# Replacements in an antibody Fv against an MmcQ/YjbR family protein

A tyrosine on one of the target's helices lay against two antibody prolines, within a site rich in acidic side chains. The target was an MmcQ/YjbR family DNA-binding protein from Bacillota.

Target sequence: MKKEEIFEYVQKQYGTIPEYLWSKLPDSAVLRHKNGKWYAVIMTVEKSKLGLEGNDLVDIMDVKCDPEMTSMIIQTYGFLPGYHMNKRHWITILLDGSFSEAKILDFLDMSYDLIDGAGRKEENVSGLQ

Starting Fv: VH: QVQLQESGPGLVKPSETLSLTCTVSGFSIGDSSQHWVRQAPGKGLEWLGVILPTGSTYYNTPFTSRLTISVDTSKNQFSLKLSSVTAADTAVYYCARHSPSAPLHWGQGTLVTVSS VL: EIVLTQSPDFQSVTPKEKVTITCRASQSVRVLLHWYQQKPDQSPKLLIKHAETLVSGIPSRFSGSGSGTDFTLTINSLEAEDAATYYCQQIYGNETTFGQGTKLEIK

Co-folded model of the target and the binder:
């Protein structure tokens, strides 16, 4: 599933418009609930920064996950720990075609549902401005 | 618990305006998409339209000239108005909420009969 | 407009049999297709979301598959309570449309 298809999905289903919050990372997008909380971050990163082989660029999606289930979900589905996000609450999903679109959308929906009804907050991110 | 309940007149005269209200509880109406769907007796489901959290509306093409969907956030309600009704508009009308875990969470439905 | 065509329109089935219902879209909807069950005098009930994901609380005898234009709902061992009308719905387009429905009756 390509990131443009994710943007179309969240706009239609949730009314989300991607936000670009970092001048040094102009292609990194935040998906924010109307309540102000982030439910996804979409970035383009080198595979080597994810612990993968090669220097090719790959798109990723960070989503929130139940902190009690994060390790189990990573192991069960082959996802990565949250990239530049709190690894207790976030997971990273590769958008390289290795995961089904249904699975990507299911975890995106789960992240949105986890933060529904909460107040606006800014998120702390490691190594970003 | 998320709950949706349709209300309004069960009988409407031809050429008049059908007006329904959906009262919701268990969520803030401004945080999700709100849909109207209808089902004529013995027929299939027909999507009528949606209002997004942004306030944007999309209507099913045959209804674009007759249909208005609106929201009242202070009352946690959204509404349907369908003008110039005929007998073909006799149906059970459902309101529904888009939810991440349940794409349409449905109300119980209300029958509206269009008859002289 | 995206048209969804279900097959069959009607099927009389024996309990314990495997039942397959198909939904074909006039253009690709990717995986953005849902399946609903509707019993008489009830609102529709979501069974499957995003073509293949079983909704919490739905019996495991229900499954969904497909992507693009061709989708299948399967009931692996039909129960008497599964007598209902089944609808597919696409959410890919701005106008979210339903298939015409498939009615299942028990022999």
């Amino acid at each position: 599933m390509k990131k443009e298809e994710i943007f179309e999905y969240v706009q239609k289903q949730y009314g989300t418009i991607p936000e670009y919050l970092w001048s040094k990372l102009p292609d990194s997008a935040v998906l924010r609930h109307k309540n102000g909380k982030w439910y996804a971050v979409i970035m383009t990163v080198e595979k080597s920064k994810l612990g993968l082989e090669g220097n090719d660029l790959v798109d990723i999606m960070d989503v929130k996950c139940d902190p009690e289930m994060t390790s189990m979900i990573i192991q069960t589905y082959g996802f990565l720990p949250g990239y530049h996000m709190n690894k207790r609450h976030w997971i990273t999903i590769l958008l390289d075609g290795s995961f089904s679109e249904a699975k990507i959308l299911d975890f995106l929906d789960m992240s949105y549902d986890l933060i529904d009804g909460a107040g606006r907050k800014e998120e702390n991110v490691s190594g970003l401005q | 618990q998320v709950q949706l309940q349709e209300s309004g007149p069960g009988l409407v005269k031809p050429s008049e305006t059908l007006s329904l209200t959906c009262t919701v509880s268990g969520f803030s109406i401004g945080d999700s998409s709100q849909h109207w769907v209808r089902q004529a007796p013995g027929k299939g489901l027909e999507w009528l339209g949606v209002i997004l959290p942004t306030g944007s509306t999309y209507y099913n093409t045959p209804f674009t000239s007759r249909l208005t969907i609106s929201v009242d956030t202070s009352k946690n309600q959204f509404s349907l108005k369908l003008s110039s009704v005929t007998a073909a508009d006799t149906a059970v009308y459902y309101c529904a909420r888009h939810s991440p875990s349940a794409p349409l969470h449905w109300g119980q439905g209300t029958l509206v009969t269009v008859s002289s | 407009e995206i048209v969804l065509t279900q097959s069959p329109d009607f099927q009389s089935v024996t309990p314990k049999e495997k039942v397959t219902i198909t939904c074909r879209a006039s253009q690709s909807v990717r995986v953005l297709l849902h399946w609903y069950q509707q019993k008489p005098d009830q609102s529709p009930k979501l069974l499957i979301k995003h073509a293949e994901t079983l909704v919490s609380g739905i019996p495991s005898r229900f499954s969904g598959s497909g992507s693009g234009t061709d989708f299948t709902l399967t009931i692996n061992s039909l129960e008497a309570e599964d007598a209902a009308t089944y609808y597919c719905q696409q959410i890919y387009g701005n106008e979210t449309t339903f298939g015409q429905g498939t009615k299942l009756e028990i022999k």

All structures were predicted, and binding changes were judged by a computational model rather than measured. HC and LC mark the antibody's heavy and light chains, unmarked residues belong to the target, and numbering is sequential along each chain. Each step modified the best design so far, the incumbent.

## Step 1: glycine in place of HC Pro100, glutamate in place of LC Tyr92

The CDR-H3 proline rested against Tyr14, Asp109 and Tyr112, and the CDR-L3 tyrosine made a backbone hydrogen bond with Lys12. The pair was computed to be favorable and was kept. The glycine formed a backbone hydrogen bond with Asp113, perhaps through added flexibility. The glutamate retained the Lys12 bond despite the like charge of nearby Glu8.

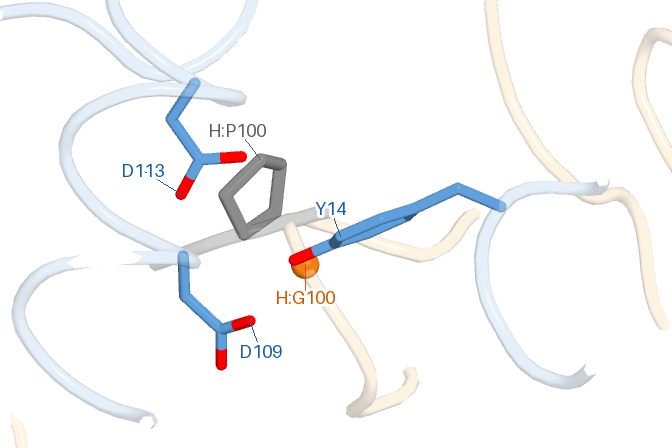
Glycine in place of HC Pro100 near Tyr14, Asp109 and Asp113, with the old binder overlaid on the new pose (old side chain gray, new orange, target blue). Each close-up shows one of several predicted models, with close polar atoms joined by dashes; a bond that most other predictions lack is treated as absent in the text.

## Step 2: asparagine in place of HC Ser99

This CDR-H3 serine hydrogen-bonded to Asp113. Its replacement brought a predicted loss. Asparagine only grazed Tyr112, Asp113 and Asp116, suggesting that its longer amide could not reproduce the hydroxyl's geometry.

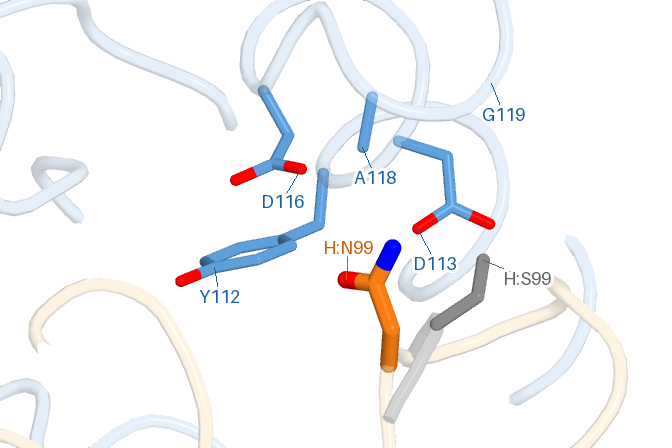
Asparagine in place of HC Ser99, with Tyr112, Asp113 and Asp116.

## Step 3: threonine in place of HC Leu52

The CDR-H2 leucine brushed Gln11, Lys12 and Gly15. Threonine was computed to be unfavorable. It made no lasting target contact, so even the leucine's light touch may have been useful.

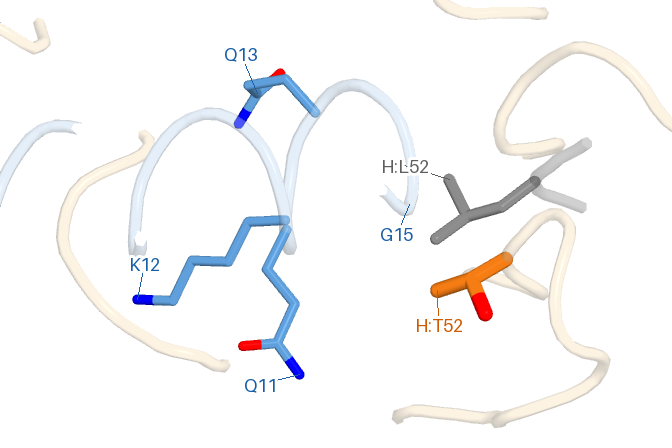
Threonine in place of HC Leu52, with Gln11, Lys12 and Gly15.

## Step 4: tyrosine in place of HC Ser32, serine in place of HC Gly100

The CDR-H1 serine had no stable target contact, while the glycine had its backbone bond with Asp113. A large predicted loss followed. The tyrosine met Tyr112 and hydrogen-bonded to Asp116, but the new serine merely skimmed Tyr14 and Asp109, and HC Arg97 lost its salt bridge with Asp116. The broken bonds may have outweighed the new contacts.

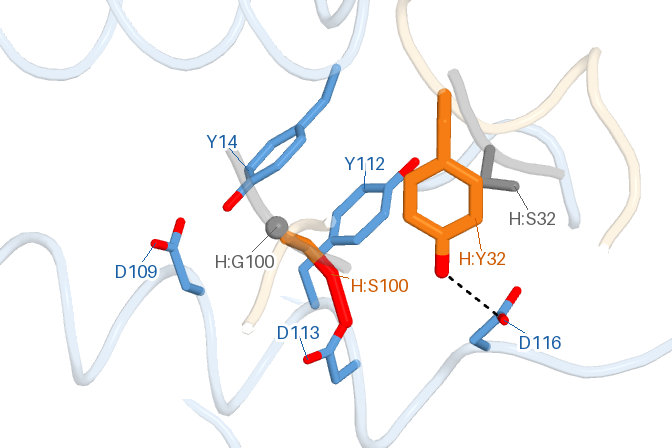
Tyrosine in place of HC Ser32 and serine in place of HC Gly100, with Tyr14, Asp109, Tyr112 and Asp116.

## Step 5: histidine in place of HC Asp31, tyrosine in place of HC Ser32, aspartate in place of HC Thr54

The CDR-H1 aspartate touched His33 and made a backbone bond with Tyr112, but sat near the similarly charged Asp116. The serine lacked a steady partner, and the CDR-H2 threonine lay against Gly15.

The trio gave a predicted gain and became the incumbent. The histidine kept the His33 and Tyr112 contacts, reached Lys34 and hydrogen-bonded to Asp116. The tyrosine nestled against Tyr14, Tyr112 and Asp116, hydrogen-bonding to Asp113 and Asp116, while HC Asp54 had no steady contact. The pose shifted, costing the bond from HC Ser33 to Gln13 and the salt bridges of HC Arg97 with Asp116 and LC Lys49 with Asp109. Aromatic packing and reduced repulsion plausibly compensated, though no replacement could be credited alone.

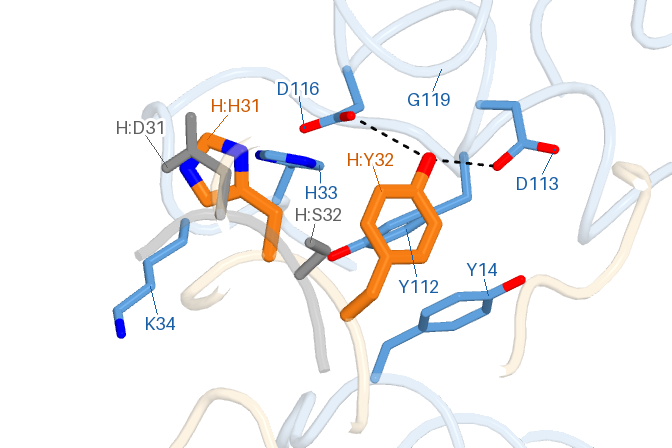
Histidine in place of HC Asp31 and tyrosine in place of HC Ser32, with Tyr14, His33, Tyr112 and Asp116.

## Step 6: alanine in place of HC Ser33

This CDR-H1 serine now only brushed Gln13. Alanine was computed to be favorable and was carried forward. Its own contact, equally faint, did not explain the gain. Elsewhere, salt bridges formed from LC Arg30 to Glu5 and LC Lys49 to Asp109, and LC Glu52 hydrogen-bonded to Ser100, possibly reflecting better seating.

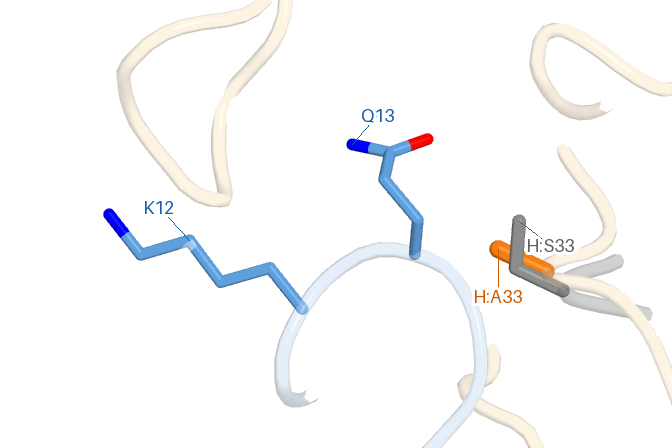
Alanine in place of HC Ser33, with Lys12 and Gln13.

## Step 7: asparagine in place of HC Ala33, aspartate in place of LC Thr53

The alanine grazed Gln13, and the CDR-L2 threonine packed against and hydrogen-bonded to Asp106. The result was a large predicted loss. The complex could not be modelled reliably, leaving repulsion between the new aspartate and Asp106 only a conjecture.

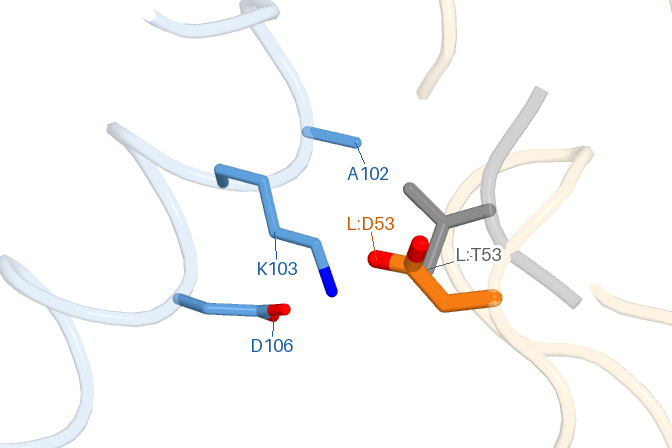
Aspartate in place of LC Thr53, with Ala102, Lys103 and Asp106.

## Step 8: asparagine in place of HC Ser99

In this incumbent, the serine lightly touched Gln13 and Tyr14. The replacement was computed to be unfavorable. Asparagine packed against Gln13, so the contacts offered no clear explanation.

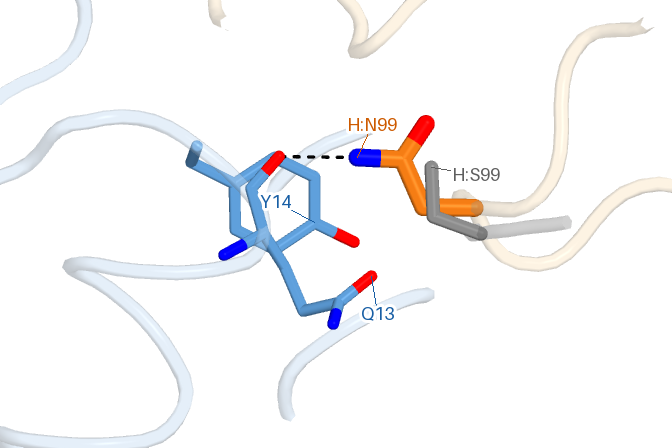
Asparagine in place of HC Ser99, with Gln13 and Tyr14.

## Step 9: glycine in place of HC His98, tyrosine in place of LC Ile91

The CDR-H3 histidine skimmed Gln13, and the CDR-L3 isoleucine skimmed Tyr9 and Gln13. Together the replacements produced a predicted loss. Glycine lost touch with the target, and tyrosine added nothing. LC His50 gained a hydrogen bond to Asp109, but those from the HC Gly100 backbone to Tyr14 and LC Glu52 to Ser100 disappeared, hinting at disturbed loops.

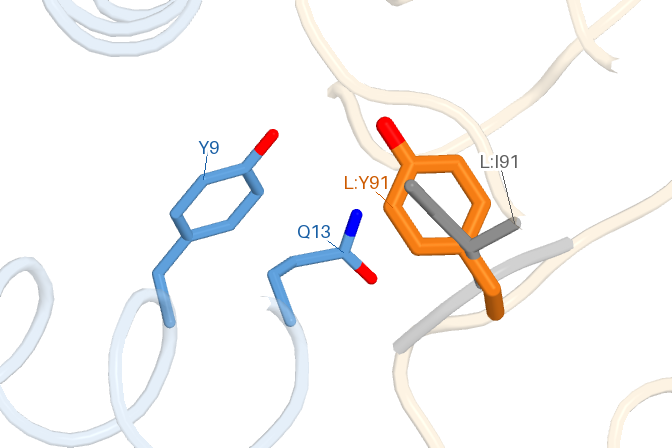
Tyrosine in place of LC Ile91, with Tyr9 and Gln13.

## Step 10: alanine in place of HC Gly26, tyrosine in place of HC His98, glycine in place of LC Asn94

The CDR-H1 glycine made a backbone bond with Arg120, the histidine brushed Gln13, and the CDR-L3 asparagine grazed Lys12. This combination was computed to be unfavorable. None of the new residues held a target contact, a likely cost. HC Ser99 gained a hydrogen bond to Asp113, but HC Ser101 lost its backbone bond there, and the LC Lys49 salt bridge broke.

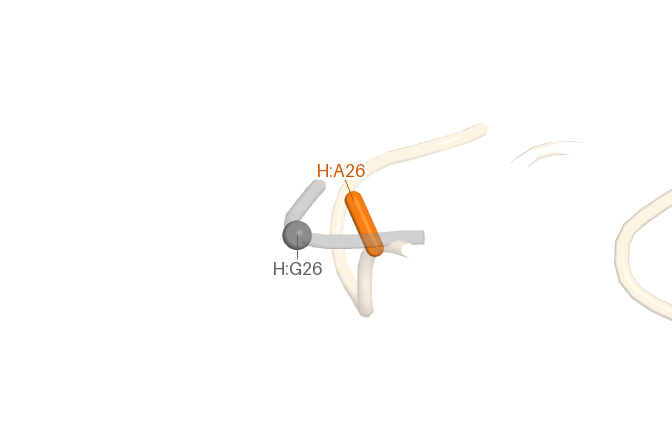
Alanine in place of HC Gly26, with no target residue near enough to draw.

## Step 11: tyrosine in place of LC Glu92

The glutamate sat near Glu8 and made a backbone bond with Lys12. Restoring tyrosine led to a predicted loss. The backbone bond survived, while LC Arg30 switched its salt bridge from Glu5 to Glu8. The glutamate may have helped orient that arginine.

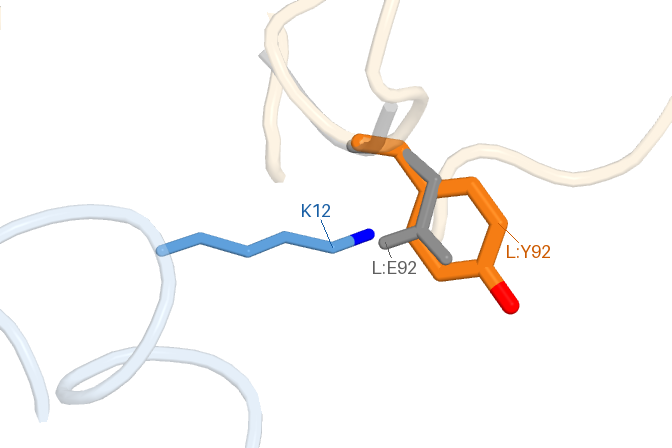
Tyrosine in place of LC Glu92, with Lys12.

## Step 12: arginine in place of HC Tyr32

The tyrosine lay against Tyr14, Tyr112 and Asp116 and hydrogen-bonded to Asp113. Arginine was computed to be strongly unfavorable. It formed salt bridges with Asp113 and Asp116 but left Tyr14, and the bonds made by HC Gly100, LC Lys49 and LC Glu52 vanished. Complementary charge apparently could not substitute for the ring's fit.

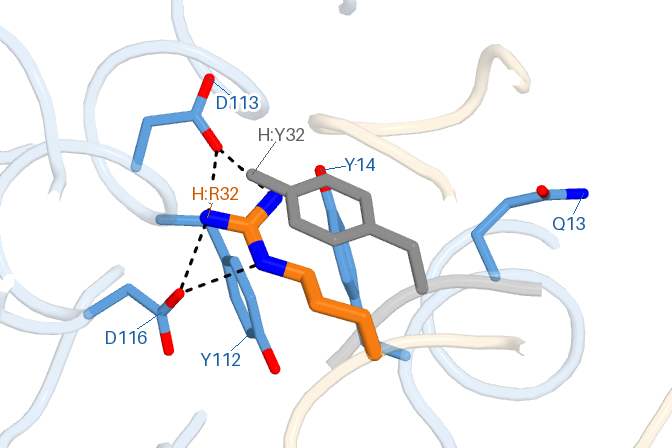
Arginine in place of HC Tyr32, with Tyr14, Tyr112, Asp113 and Asp116.

## Step 13: alanine in place of HC Gly100

The glycine made a backbone bond with Tyr14. Adding a methyl group caused a predicted loss. Alanine pressed against Asp109 instead, while LC Lys49 lost Asp109 and LC Glu52 lost Ser100. There was probably little room for a side chain.

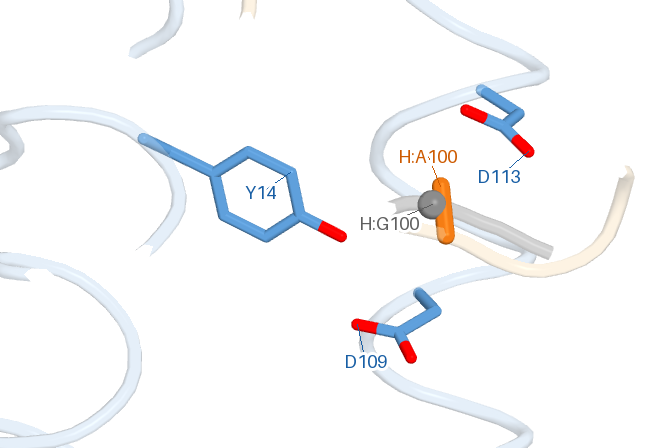
Alanine in place of HC Gly100, with Tyr14, Asp109 and Asp113.

## Step 14: proline in place of LC Thr53, aspartate in place of LC Asn94

The threonine hydrogen-bonded to Asp106, and the asparagine just reached Lys12. The predicted loss was large. Aspartate gained a salt bridge with Lys12, but proline, lacking a hydroxyl, only rested on Ala102. LC His50 lost its Asp106 bond, and LC Glu52 lost Ser100 and Ala102, making disruption of CDR-L2 the likelier cause.

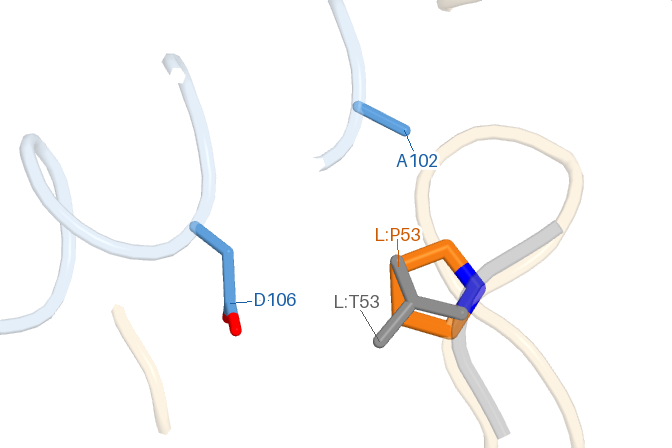
Proline in place of LC Thr53, with Ala102 and Asp106.

## Step 15: glutamate in place of HC Gly100, threonine in place of LC Glu52, asparagine in place of LC Ile91

The glycine bonded to Tyr14, the CDR-L2 glutamate engaged Ser100 and Ala102, and the isoleucine brushed Tyr9 and Gln13. The set was computed to be highly unfavorable. HC Glu100 lay against Asp109, Met110 and Asp113, making a backbone bond with Asp113 but probably suffering charge repulsion. The threonine only grazed Ala102, and the asparagine Gln13. HC His98 gained a bond to Gln13, but the light chain lost its salt bridges with Glu5 and Asp109 and its hydrogen bond to Tyr9.

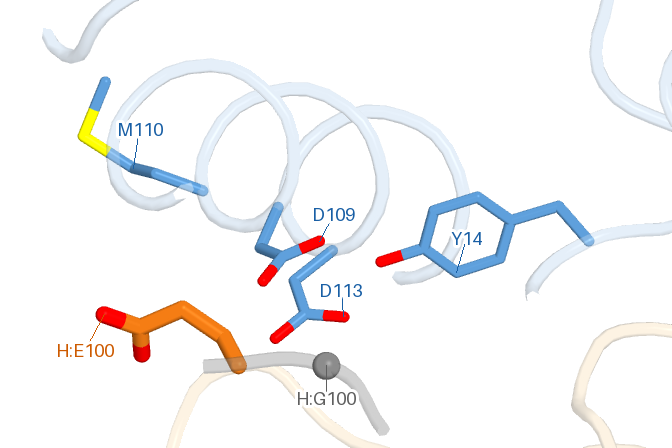
Glutamate in place of HC Gly100, with Asp109, Met110 and Asp113.

## The resulting design

The incumbent from step 6 was best overall, a large predicted gain over the start, with a confidently modelled interface. It carried HC His31, HC Tyr32, HC Ala33, HC Asp54, HC Gly100 and LC Glu92.

Final Fv: VH: QVQLQESGPGLVKPSETLSLTCTVSGFSIGHYAQHWVRQAPGKGLEWLGVILPDGSTYYNTPFTSRLTISVDTSKNQFSLKLSSVTAADTAVYYCARHSGSAPLHWGQGTLVTVSS VL: EIVLTQSPDFQSVTPKEKVTITCRASQSVRVLLHWYQQKPDQSPKLLIKHAETLVSGIPSRFSGSGSGTDFTLTINSLEAEDAATYYCQQIEGNETTFGQGTKLEIK

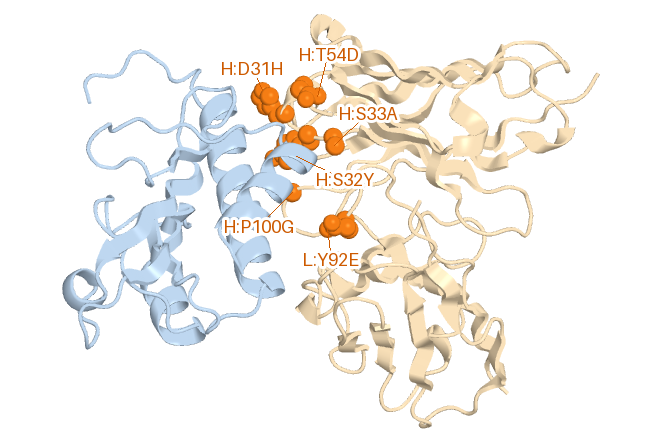
The final complex, with the target pale blue, the binder pale orange and side chains that differ from the start as orange spheres.

## What the predictions favored

On the heavy chain, the predictions favored a hydrogen-bonding aromatic at HC 32, against Tyr14 and Tyr112, and glycine at HC 100. Histidine at HC 31 suited the neighborhood of Asp116, although it was never tested alone. Small residues were preferred at HC 33 and HC 99, and leucine over threonine at HC 52.

On the light chain, the favored interface relied on hydrogen bonds from LC His50 and LC Thr53 to Asp106 and from LC Glu52 to Ser100. The basic LC Arg30 and LC Lys49 paired with Glu5 and Asp109, and glutamate was preferred to tyrosine at LC 92.

The predictions argued against a side chain at HC 100, arginine at HC 32 and, from combined replacements only, aspartate or proline at LC 53. Even on this acidic site, new salt bridges brought no predicted gain when existing packing and hydrogen bonds were lost along the way.